Editing a minibinder against a Pseudonocardiales nucleotidyltransferase domain protein

The target is a polymerase beta nucleotidyltransferase domain-containing protein from Pseudonocardiales.

Target sequence, possibly one domain of the protein: MTPQEKIAAQMHGHPAMAGVQVLALHGSRARGDGGAASDWDFAVLTDGSTDLVGLSTALTIVLGTDAVDLVDLRRASALLRYRAARDGVVLVERGAGAFREFQLEAVQFWCDAGPVIRAAQDDVLAALG

Starting binder sequence: MTIEEKVDKMLDYLEKKGKSAYFIVNFLSTFVEREVAKVGDKELEEELEKKLEKIAEKWKPDDDKEKYAFVV

Here is the predicted structure of the unmutated complex.
């Protein structure tokens, strides 16, 4: 059983998953370019009630490692949301299409906001300079 | 200025302007990606992203209503 299969099996129905709509893997392990020493980067889409510390703890117990990072996609940057939408591997999904809907929204926002943010960055650098 | 120094100065500037954690996180994370991609320094990128995660903890539910208002 792969670590990803183990996580999906053990977290489905786990009390720490209360309020979780999607649990996904992202980052290097989701892309397939991580090694054994790479952190486990998890992303969650929640209804806002989830105990994220408790969920992170449950994941460290399941994996047997402290090298776990958990991000709440509702409070993630546009870039991180875009990367999670691009690379994410869904482990648990509660509600058909929840991750797909997130993906569409994240990509749309990133495409709209990126140029505006870059222009503002240039303005601030000029002001600091 | 190094990338780290630019990030620190921009953070101070944005905080003094009263920008939300939502604004700051989106502003700086895209800057980090933009600048670190030029040099390919993954360790620096990870370090700076962890700094931004701490700022994201201050993010409030209604902050994302500032979506296209990235005016400095």
């Amino acid at each position: 059983m792969t670590p990803q299969e183990k996580i999906a099996a053990q977290m489905h129905g786990h009390p720490a998953m209360a309020g979780v709509q999607v649990l996904a893997l992202h980052g290097s392990r989701a892309r397939g370019d991580g090694g054994a020493a790479s952190d486990w980067d998890f992303a969650v889409l929640t209804d806002g009630s989830t105990d994220l510390v408790g969920l992170s703890t449950a994941l460290t117990i399941v994996l047997g490692t402290d090298a776990v990072d958990l991000v709440d996609l509702r409070r993630a940057s546009a870039l991180l949301r875009y990367r999670a939408a691009r690379d994410g591997v869904v482990l648990v999904e509660r509600g058909a299409g929840a991750f797909r809907e997130f993906q569409l929204e994240a990509v749309q926002f990133w495409c709209d906001a990126g140029p505006v943010i870059r222009a503002a960055q240039d303005d601030v650098l000029a002001a600091l300079g | 200025m190094t990338i780290e120094e630019k990030v620190d100065k921009m953070l101070d500037y944005l905080e003094k302007k009263g920008k939300s954690a939502y604004f700051i996180v989106n502003f700086l994370s895209t800057f980090v990606e933009r600048e670190v991609a030029k040099v390919g320094d993954k360790e620096l990128e990870e370090e700076l992203e962890k700094k931004l995660e701490k700022i994201a903890e201050k993010w409030k539910p209604d902050d994302d209503k500032e979506k296209y208002a990235f005016v400095v």

All structures and binding effects here are computed predictions, not experimental findings.

The first candidate changes the binder from F to Y at position 31 and W to Y at position 59. Predicted affinity falls relative to the starting design, which remains the running best. In the binder's second helix, Y31 lies against target Q121 and L125, as F31 did. Binder loop residue W59 covered target R75, A76 and S77 and hydrogen-bonded to R75 through its backbone. The smaller Y59 keeps only the packing on R75, which may account for the decline.

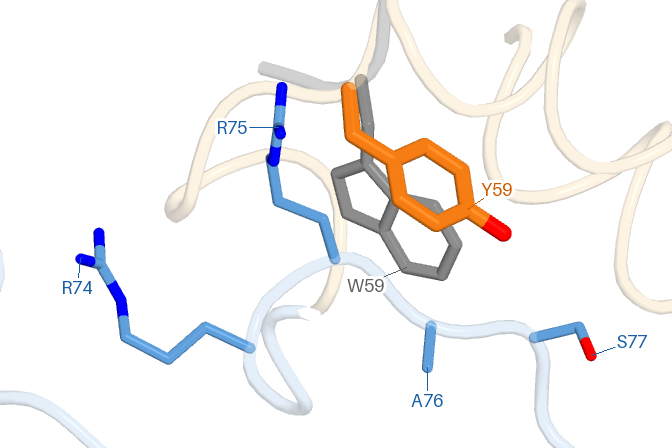
W to Y at position 59, with the old side chain in gray, the new one in orange and target R74, R75, A76 and S77 in blue. The close-ups each come from a single predicted structure, whose polar contacts are dashed; some don't hold up in repeat predictions, and the text doesn't count them.

Next, F to Y at position 31 is paired with W to I at position 59. Predicted binding is essentially unchanged, and neither edit is kept. Binder I59 also gives up target A76 and S77, but it retains both the packing and the backbone hydrogen bond with R75. In this design, the way the loop sits against the target may matter more than a large ring.

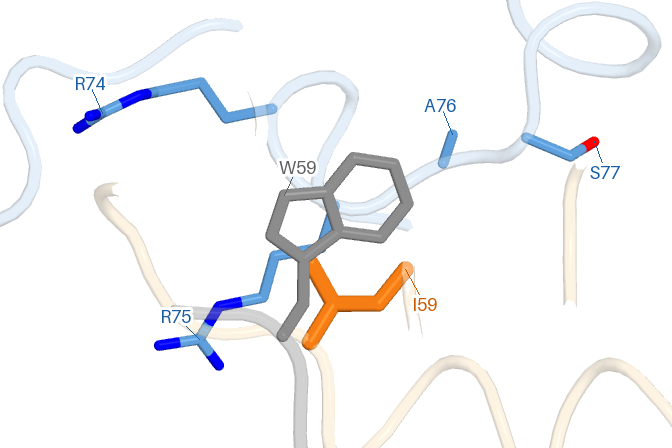
W to I at position 59, beside target R74, R75, A76 and S77.

Combining M to T at position 10 with W to A at position 59 is predicted to weaken binding greatly. M10, in the binder's first helix, reached target Q121, V124 and L125. The edited binder cannot be placed reliably, so its contacts are unknown. Both edits shorten a side chain, and losing nonpolar surface at two separate patches is a plausible cause.

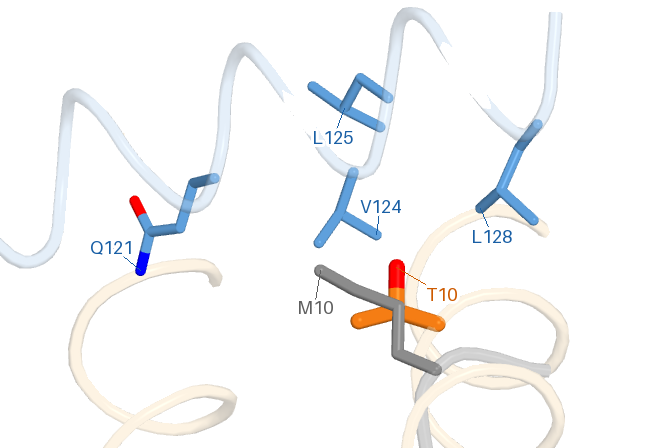
M to T at position 10, with target Q121, V124, L125 and L128.

With F to H at both positions 27 and 31, predicted affinity falls sharply. The two phenylalanines of the binder's second helix covered A120, Q121, V124 and L125 on a target helix. No dependable model of the new complex emerges. Histidine keeps a ring but is much more polar, which probably suits this largely nonpolar face poorly.

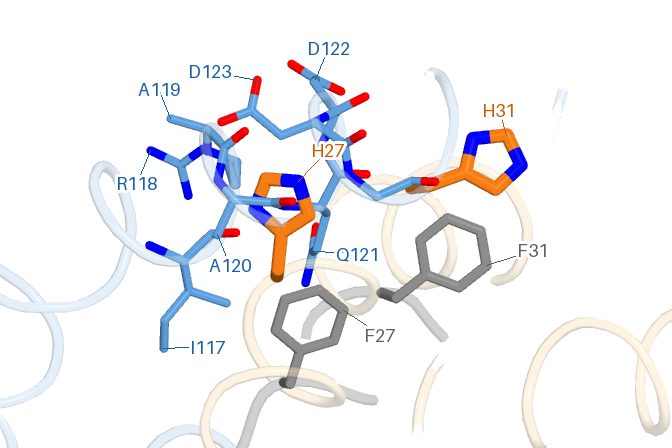
F to H at positions 27 and 31, laid onto the earlier design's pose, with target I117 through V124.

Another candidate carries F to Y at position 31 and Y to K at position 68. It leaves predicted binding about level and is set aside. Binder loop residue Y68 rested on target F109, D112 and A113 and hydrogen-bonded to D112. K68 finds no lasting partner, even though its charge complements that aspartate. The tyrosine's contacts therefore seem dispensable here, while binder Y31 again holds its place.

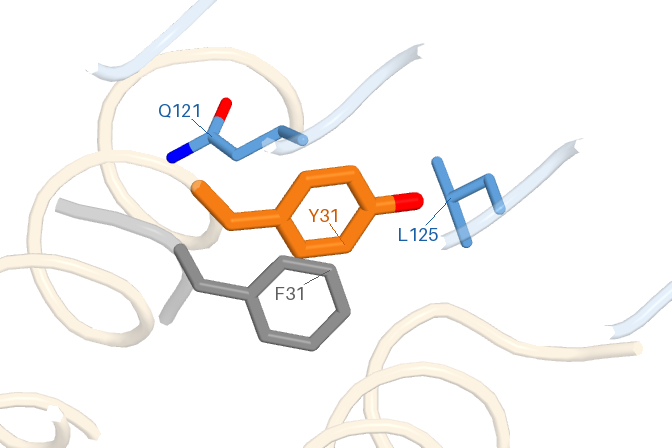
F to Y at position 31, next to target Q121 and L125.

Changing F to M at both positions 27 and 31 is predicted to destabilize the complex. The rings that lay along target A120, Q121, V124 and L125 are gone, and the new arrangement is too uncertain to read. Since methionine is nonpolar but flexible, hydrophobic character alone appears insufficient at one or both positions.

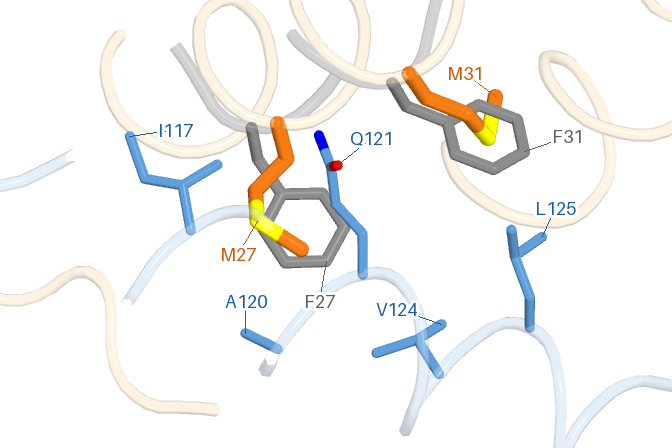
F to M at positions 27 and 31, with target I117, A120, Q121, V124 and L125.

On its own, F to Y at position 31 leaves predicted affinity about the same, so the starting design stays the running best. Either ring packs against target Q121 and L125. Binder M10 loses its contact with target Q121, evidently at little cost. With this edit isolated, the first candidate's decline most likely traces to binder Y59, alone or in combination.

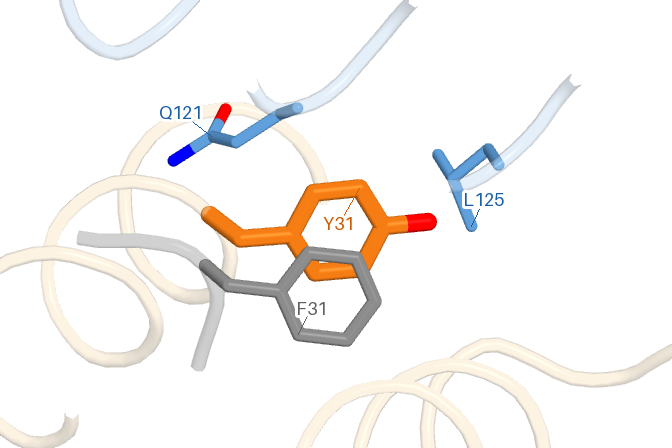
F to Y at position 31, shown against target Q121 and L125.

F to I at position 23 together with T to F at position 30 makes no clear difference to predicted binding. Binder position 23 has no stable target contact in either form. Binder T30 touched target W110 and I117 and hydrogen-bonded to Q121, whereas F30 spreads over A78, W110, A113, G114 and I117. The wider packing may be offset by the lost hydrogen bond and by binder N26 and F27 losing their packing on target S77 and V124, respectively. Neither edit is retained.

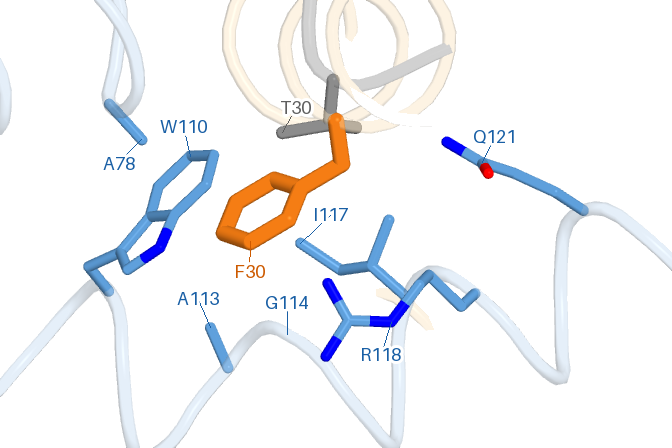
T to F at position 30, among target A78, W110, A113, G114, I117 and Q121.

After E to K at position 57, predicted binding is practically unchanged and the running best stands. Neither side chain, in the binder's third helix, engages the target consistently, which would explain why reversing the charge matters so little.

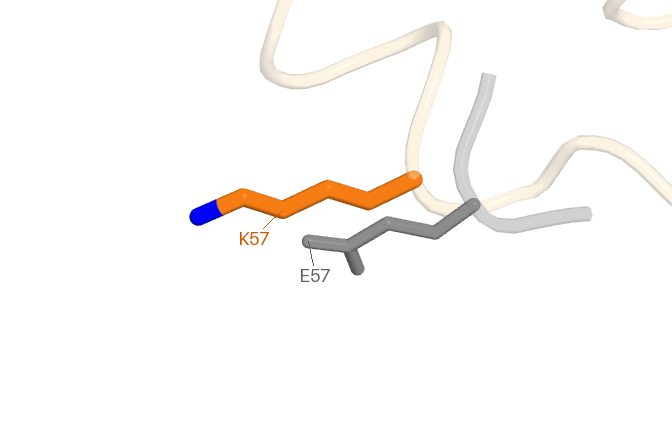
E to K at position 57, with no target residue near enough to be drawn.

The edit Y to F at position 13 holds predicted affinity roughly steady and is not adopted. From the binder's first helix, Y13 reached target V124 and L128, while F13 meets only V124. The hydroxyl and that extra contact seem to contribute little.

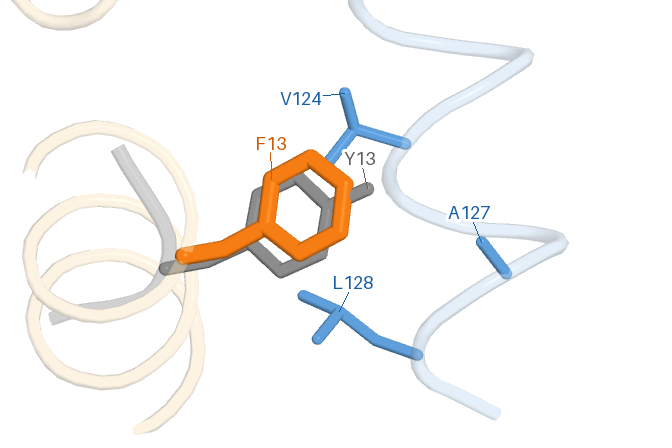
Y to F at position 13, near target V124, A127 and L128.

A candidate with E to R at position 57 and K to E at position 58 is predicted to bind about as well as the running best, which it does not replace. Neither binder position had a firm contact before. Now R57 only grazes target R75, and binder E58 remains unengaged. Binder T30 loses its hydrogen bond to target Q121 without an evident penalty.

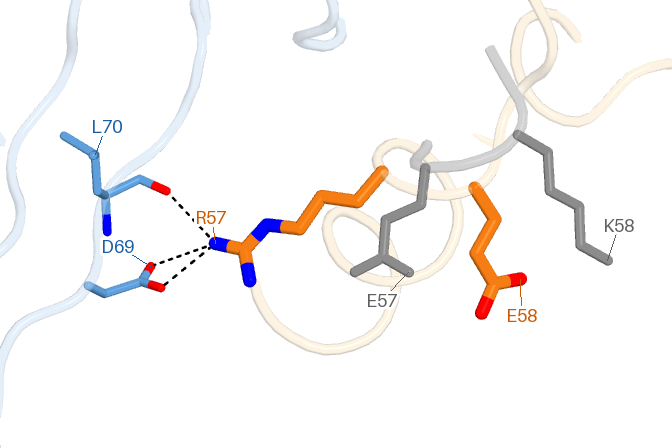
E to R at position 57 and K to E at position 58, with target D69 and L70.

K to H at position 9 comes with F to V at position 31, and predicted binding is greatly reduced. Binder K9 only brushed target L128, whereas binder F31 sat on target Q121 and L125. A short, branched valine may be unable to fill the ring's space, but there is no trustworthy pose to check, and the two edits are not separated.

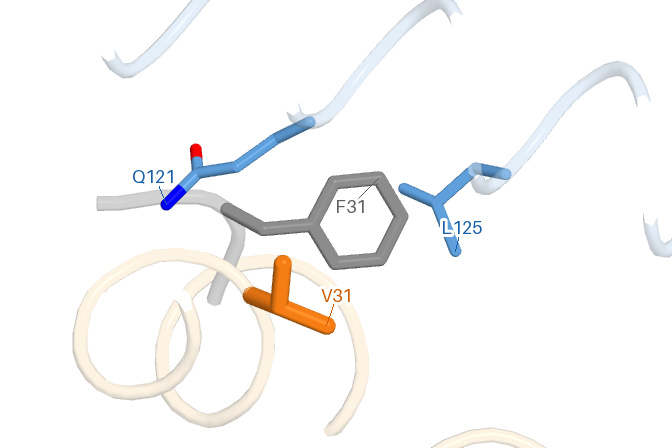
F to V at position 31, facing target Q121 and L125.

S to T at position 29 and E to Q at position 57 are together predicted to strengthen binding, and this candidate becomes the running best. Binder T29 packs against target S77, replacing the serine's hydrogen bond. Binder Q57, unlike the glutamate, settles on target V71 and D72 and hydrogen-bonds to the backbone of D72 and R75. A neutral amide can both donate and accept hydrogen bonds, which plausibly suits exposed backbone beside an acidic residue.

More of the binder's third helix also engages: E46 and K50 form salt bridges with target R31 and D41, respectively, and binder E53 bonds to the backbone of target S77. The contacts point toward position 57, though the gain belongs to the pair.

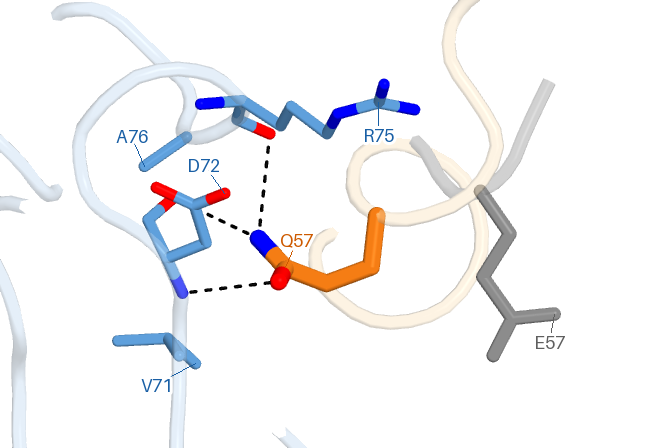
E to Q at position 57, with target V71, D72, R75 and A76.

Onto that design go F to L at position 27 and D to I at position 64. Predicted affinity rises, and both are carried forward. Binder L27 gives up target V124 but keeps A120 and Q121, including its backbone hydrogen bond to Q121, so a ring is apparently unnecessary here. Binder loop position 64 skims target R74 before and after. Elsewhere, binder M10 gains target L128 and binder E46 loses its salt bridge. These mixed changes do not clearly explain the gain.

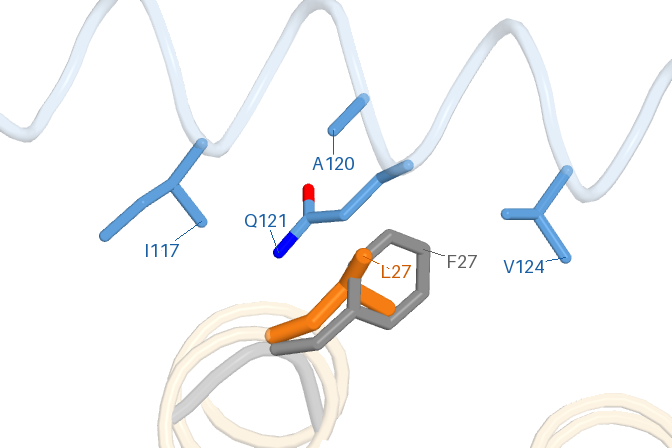
F to L at position 27, alongside target I117, A120, Q121 and V124.

L to H at position 14 with Q to N at position 57 is predicted to destabilize the complex severely. Binder L14 had only marginal contact with target V124, while binder Q57 bonded to the backbone of target D72 and R75. The new pose is unresolved. Asparagine may be too short to make those bonds, or histidine may disturb the packing of the binder's first helix.

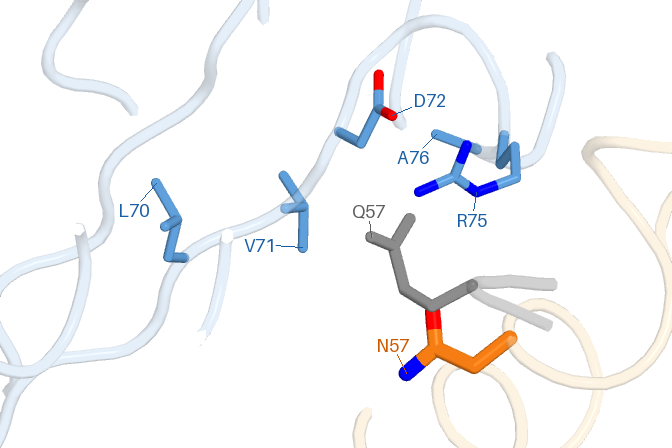
Q to N at position 57, laid onto the earlier design's pose, with target L70, V71, D72, R75 and A76.

When F to W at position 23 is joined by A to Q at position 56, predicted binding is reduced. Both binder positions go from glancing to definite contact: W23 lies on target A120, and Q56 bonds to the backbone of target R75. Binder W59 also regains a backbone bond to that arginine. However, binder T29 loses its packing on target S77, binder E53 its bond to that serine's backbone, and binder K50 a salt bridge with target D39. The bulkier residues may make their contacts at the expense of more useful ones.

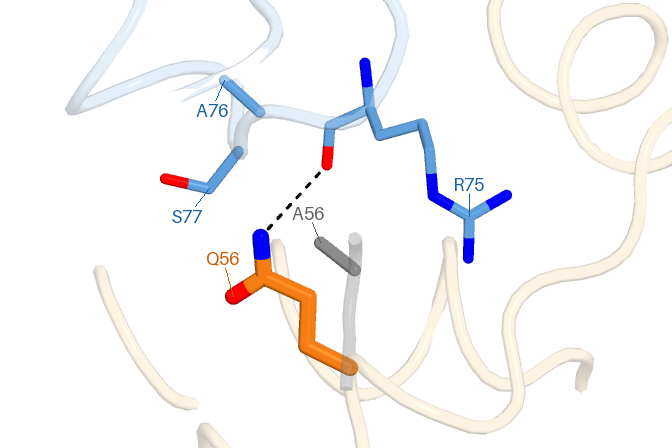
A to Q at position 56, beside target R75, A76 and S77.

With the single edit V to A at position 36, predicted binding is improved, giving a new running best. Neither residue, in the binder's second helix, makes sustained contact with the target, so the interface offers no explanation. A smaller side chain might let the binder's own helices settle differently.

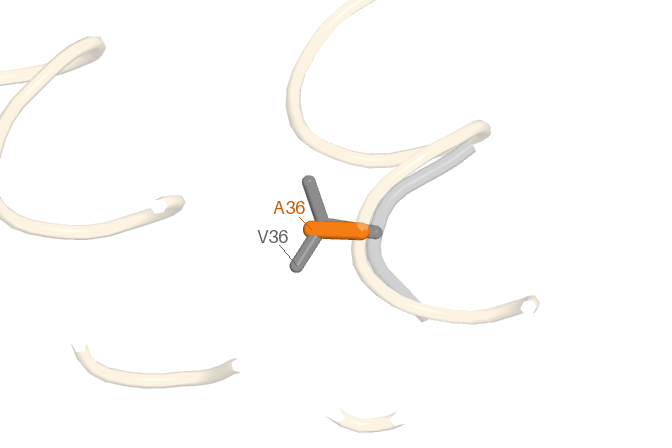
V to A at position 36, with no target residue close enough to show.

T to P at position 30 and K to E at position 67 are predicted to stabilize the complex, and both join the running best. Binder P30 keeps target W110 but lets go of I117, and binder E67 only skirts target F109, where the lysine had packed. Binder R34 gains packing on target R118, and binder Y68 on target F109 and D112, while other contacts lapse, including the salt bridge from binder K50 to target D41. Proline often bends a helix and could adjust the fit here, but neither edit is tested alone.

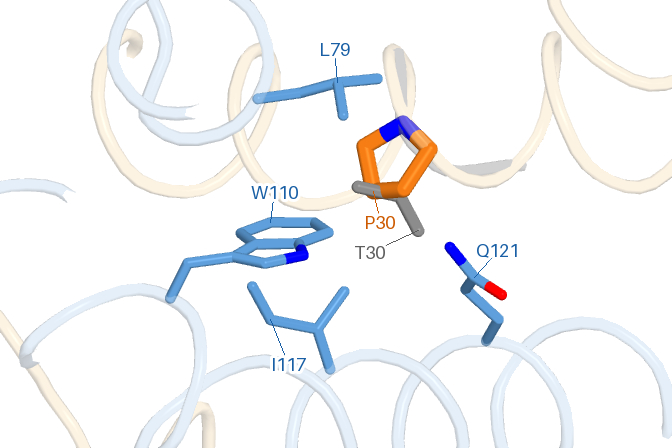
T to P at position 30, with target L79, W110, I117 and Q121.

A further candidate combines P to F at position 30 with Q to E at position 57. Predicted affinity falls steeply, and the running best stands. Binder P30 rested on target W110 and binder Q57 bonded to target D72 and R75; their replacements cannot be positioned with confidence. Glutamate lacks the amide's hydrogen-bond donor and would bring negative charge near target D72. Yet binder F30 and E57 coexisted earlier without penalty, so their cost seems to depend on the rest of the design.

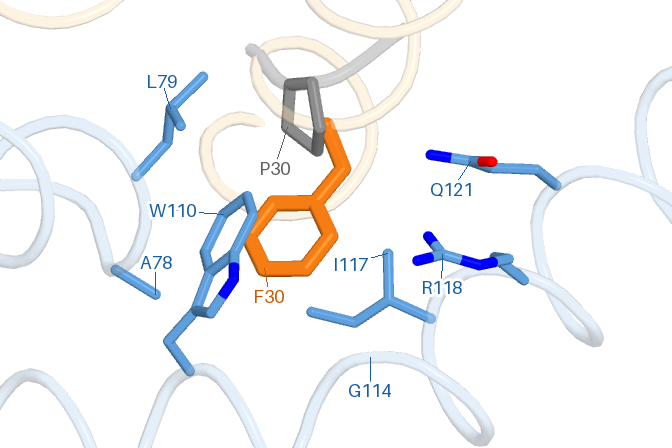
P to F at position 30, among target A78, L79, W110, G114, I117 and Q121.

The best design overall carries F to L at position 27, S to T at 29, T to P at 30, V to A at 36, E to Q at 57, D to I at 64 and K to E at 67. Its predicted binding is greatly improved over the start, and its interface is modelled with confidence.

Final binder sequence: MTIEEKVDKMLDYLEKKGKSAYFIVNLLTPFVEREAAKVGDKELEEELEKKLEKIAQKWKPDDIKEEYAFVV

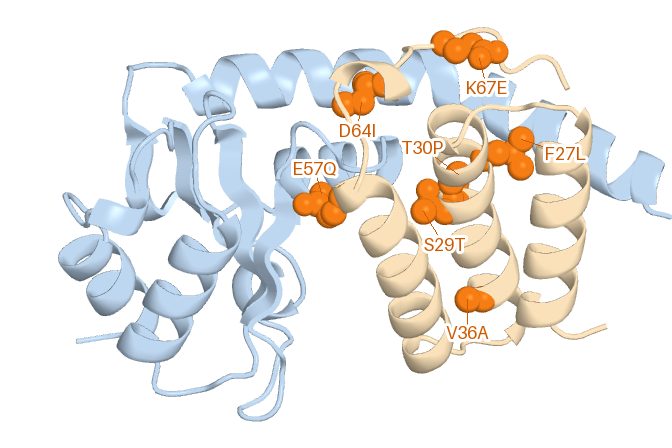
The whole final complex, with the target in pale blue, the binder in pale orange and the side chains that differ from the start as orange spheres.

The predictions favor a binder that covers the target's helical face from A120 to L128 with well-fitted, largely nonpolar side chains: methionine at binder position 10, an aromatic ring at 13 and 31, and leucine or phenylalanine at 27. At the target's strand and loop from V71 to S77, they favor hydrogen bonds to the backbone, from binder Q57 and E53, with binder T29 packed nearby. Binder P30 rests on target W110. Complementary charges complete the interface, with binder E33, E45 and E49 around target R83, binder R34 at target D122 and binder K50 at target D39. Away from the target, alanine is preferred to valine at binder position 36.

The warnings all come from paired edits and are therefore tentative. The predictions disfavor shrinking binder positions 10 and 59 together, tyrosine at 59, histidine or methionine at both 27 and 31, valine at 31, and trading the glutamine at 57 for a shorter or acidic residue. They also disfavor added bulk at 23 and 56, where new contacts come with the loss of established ones.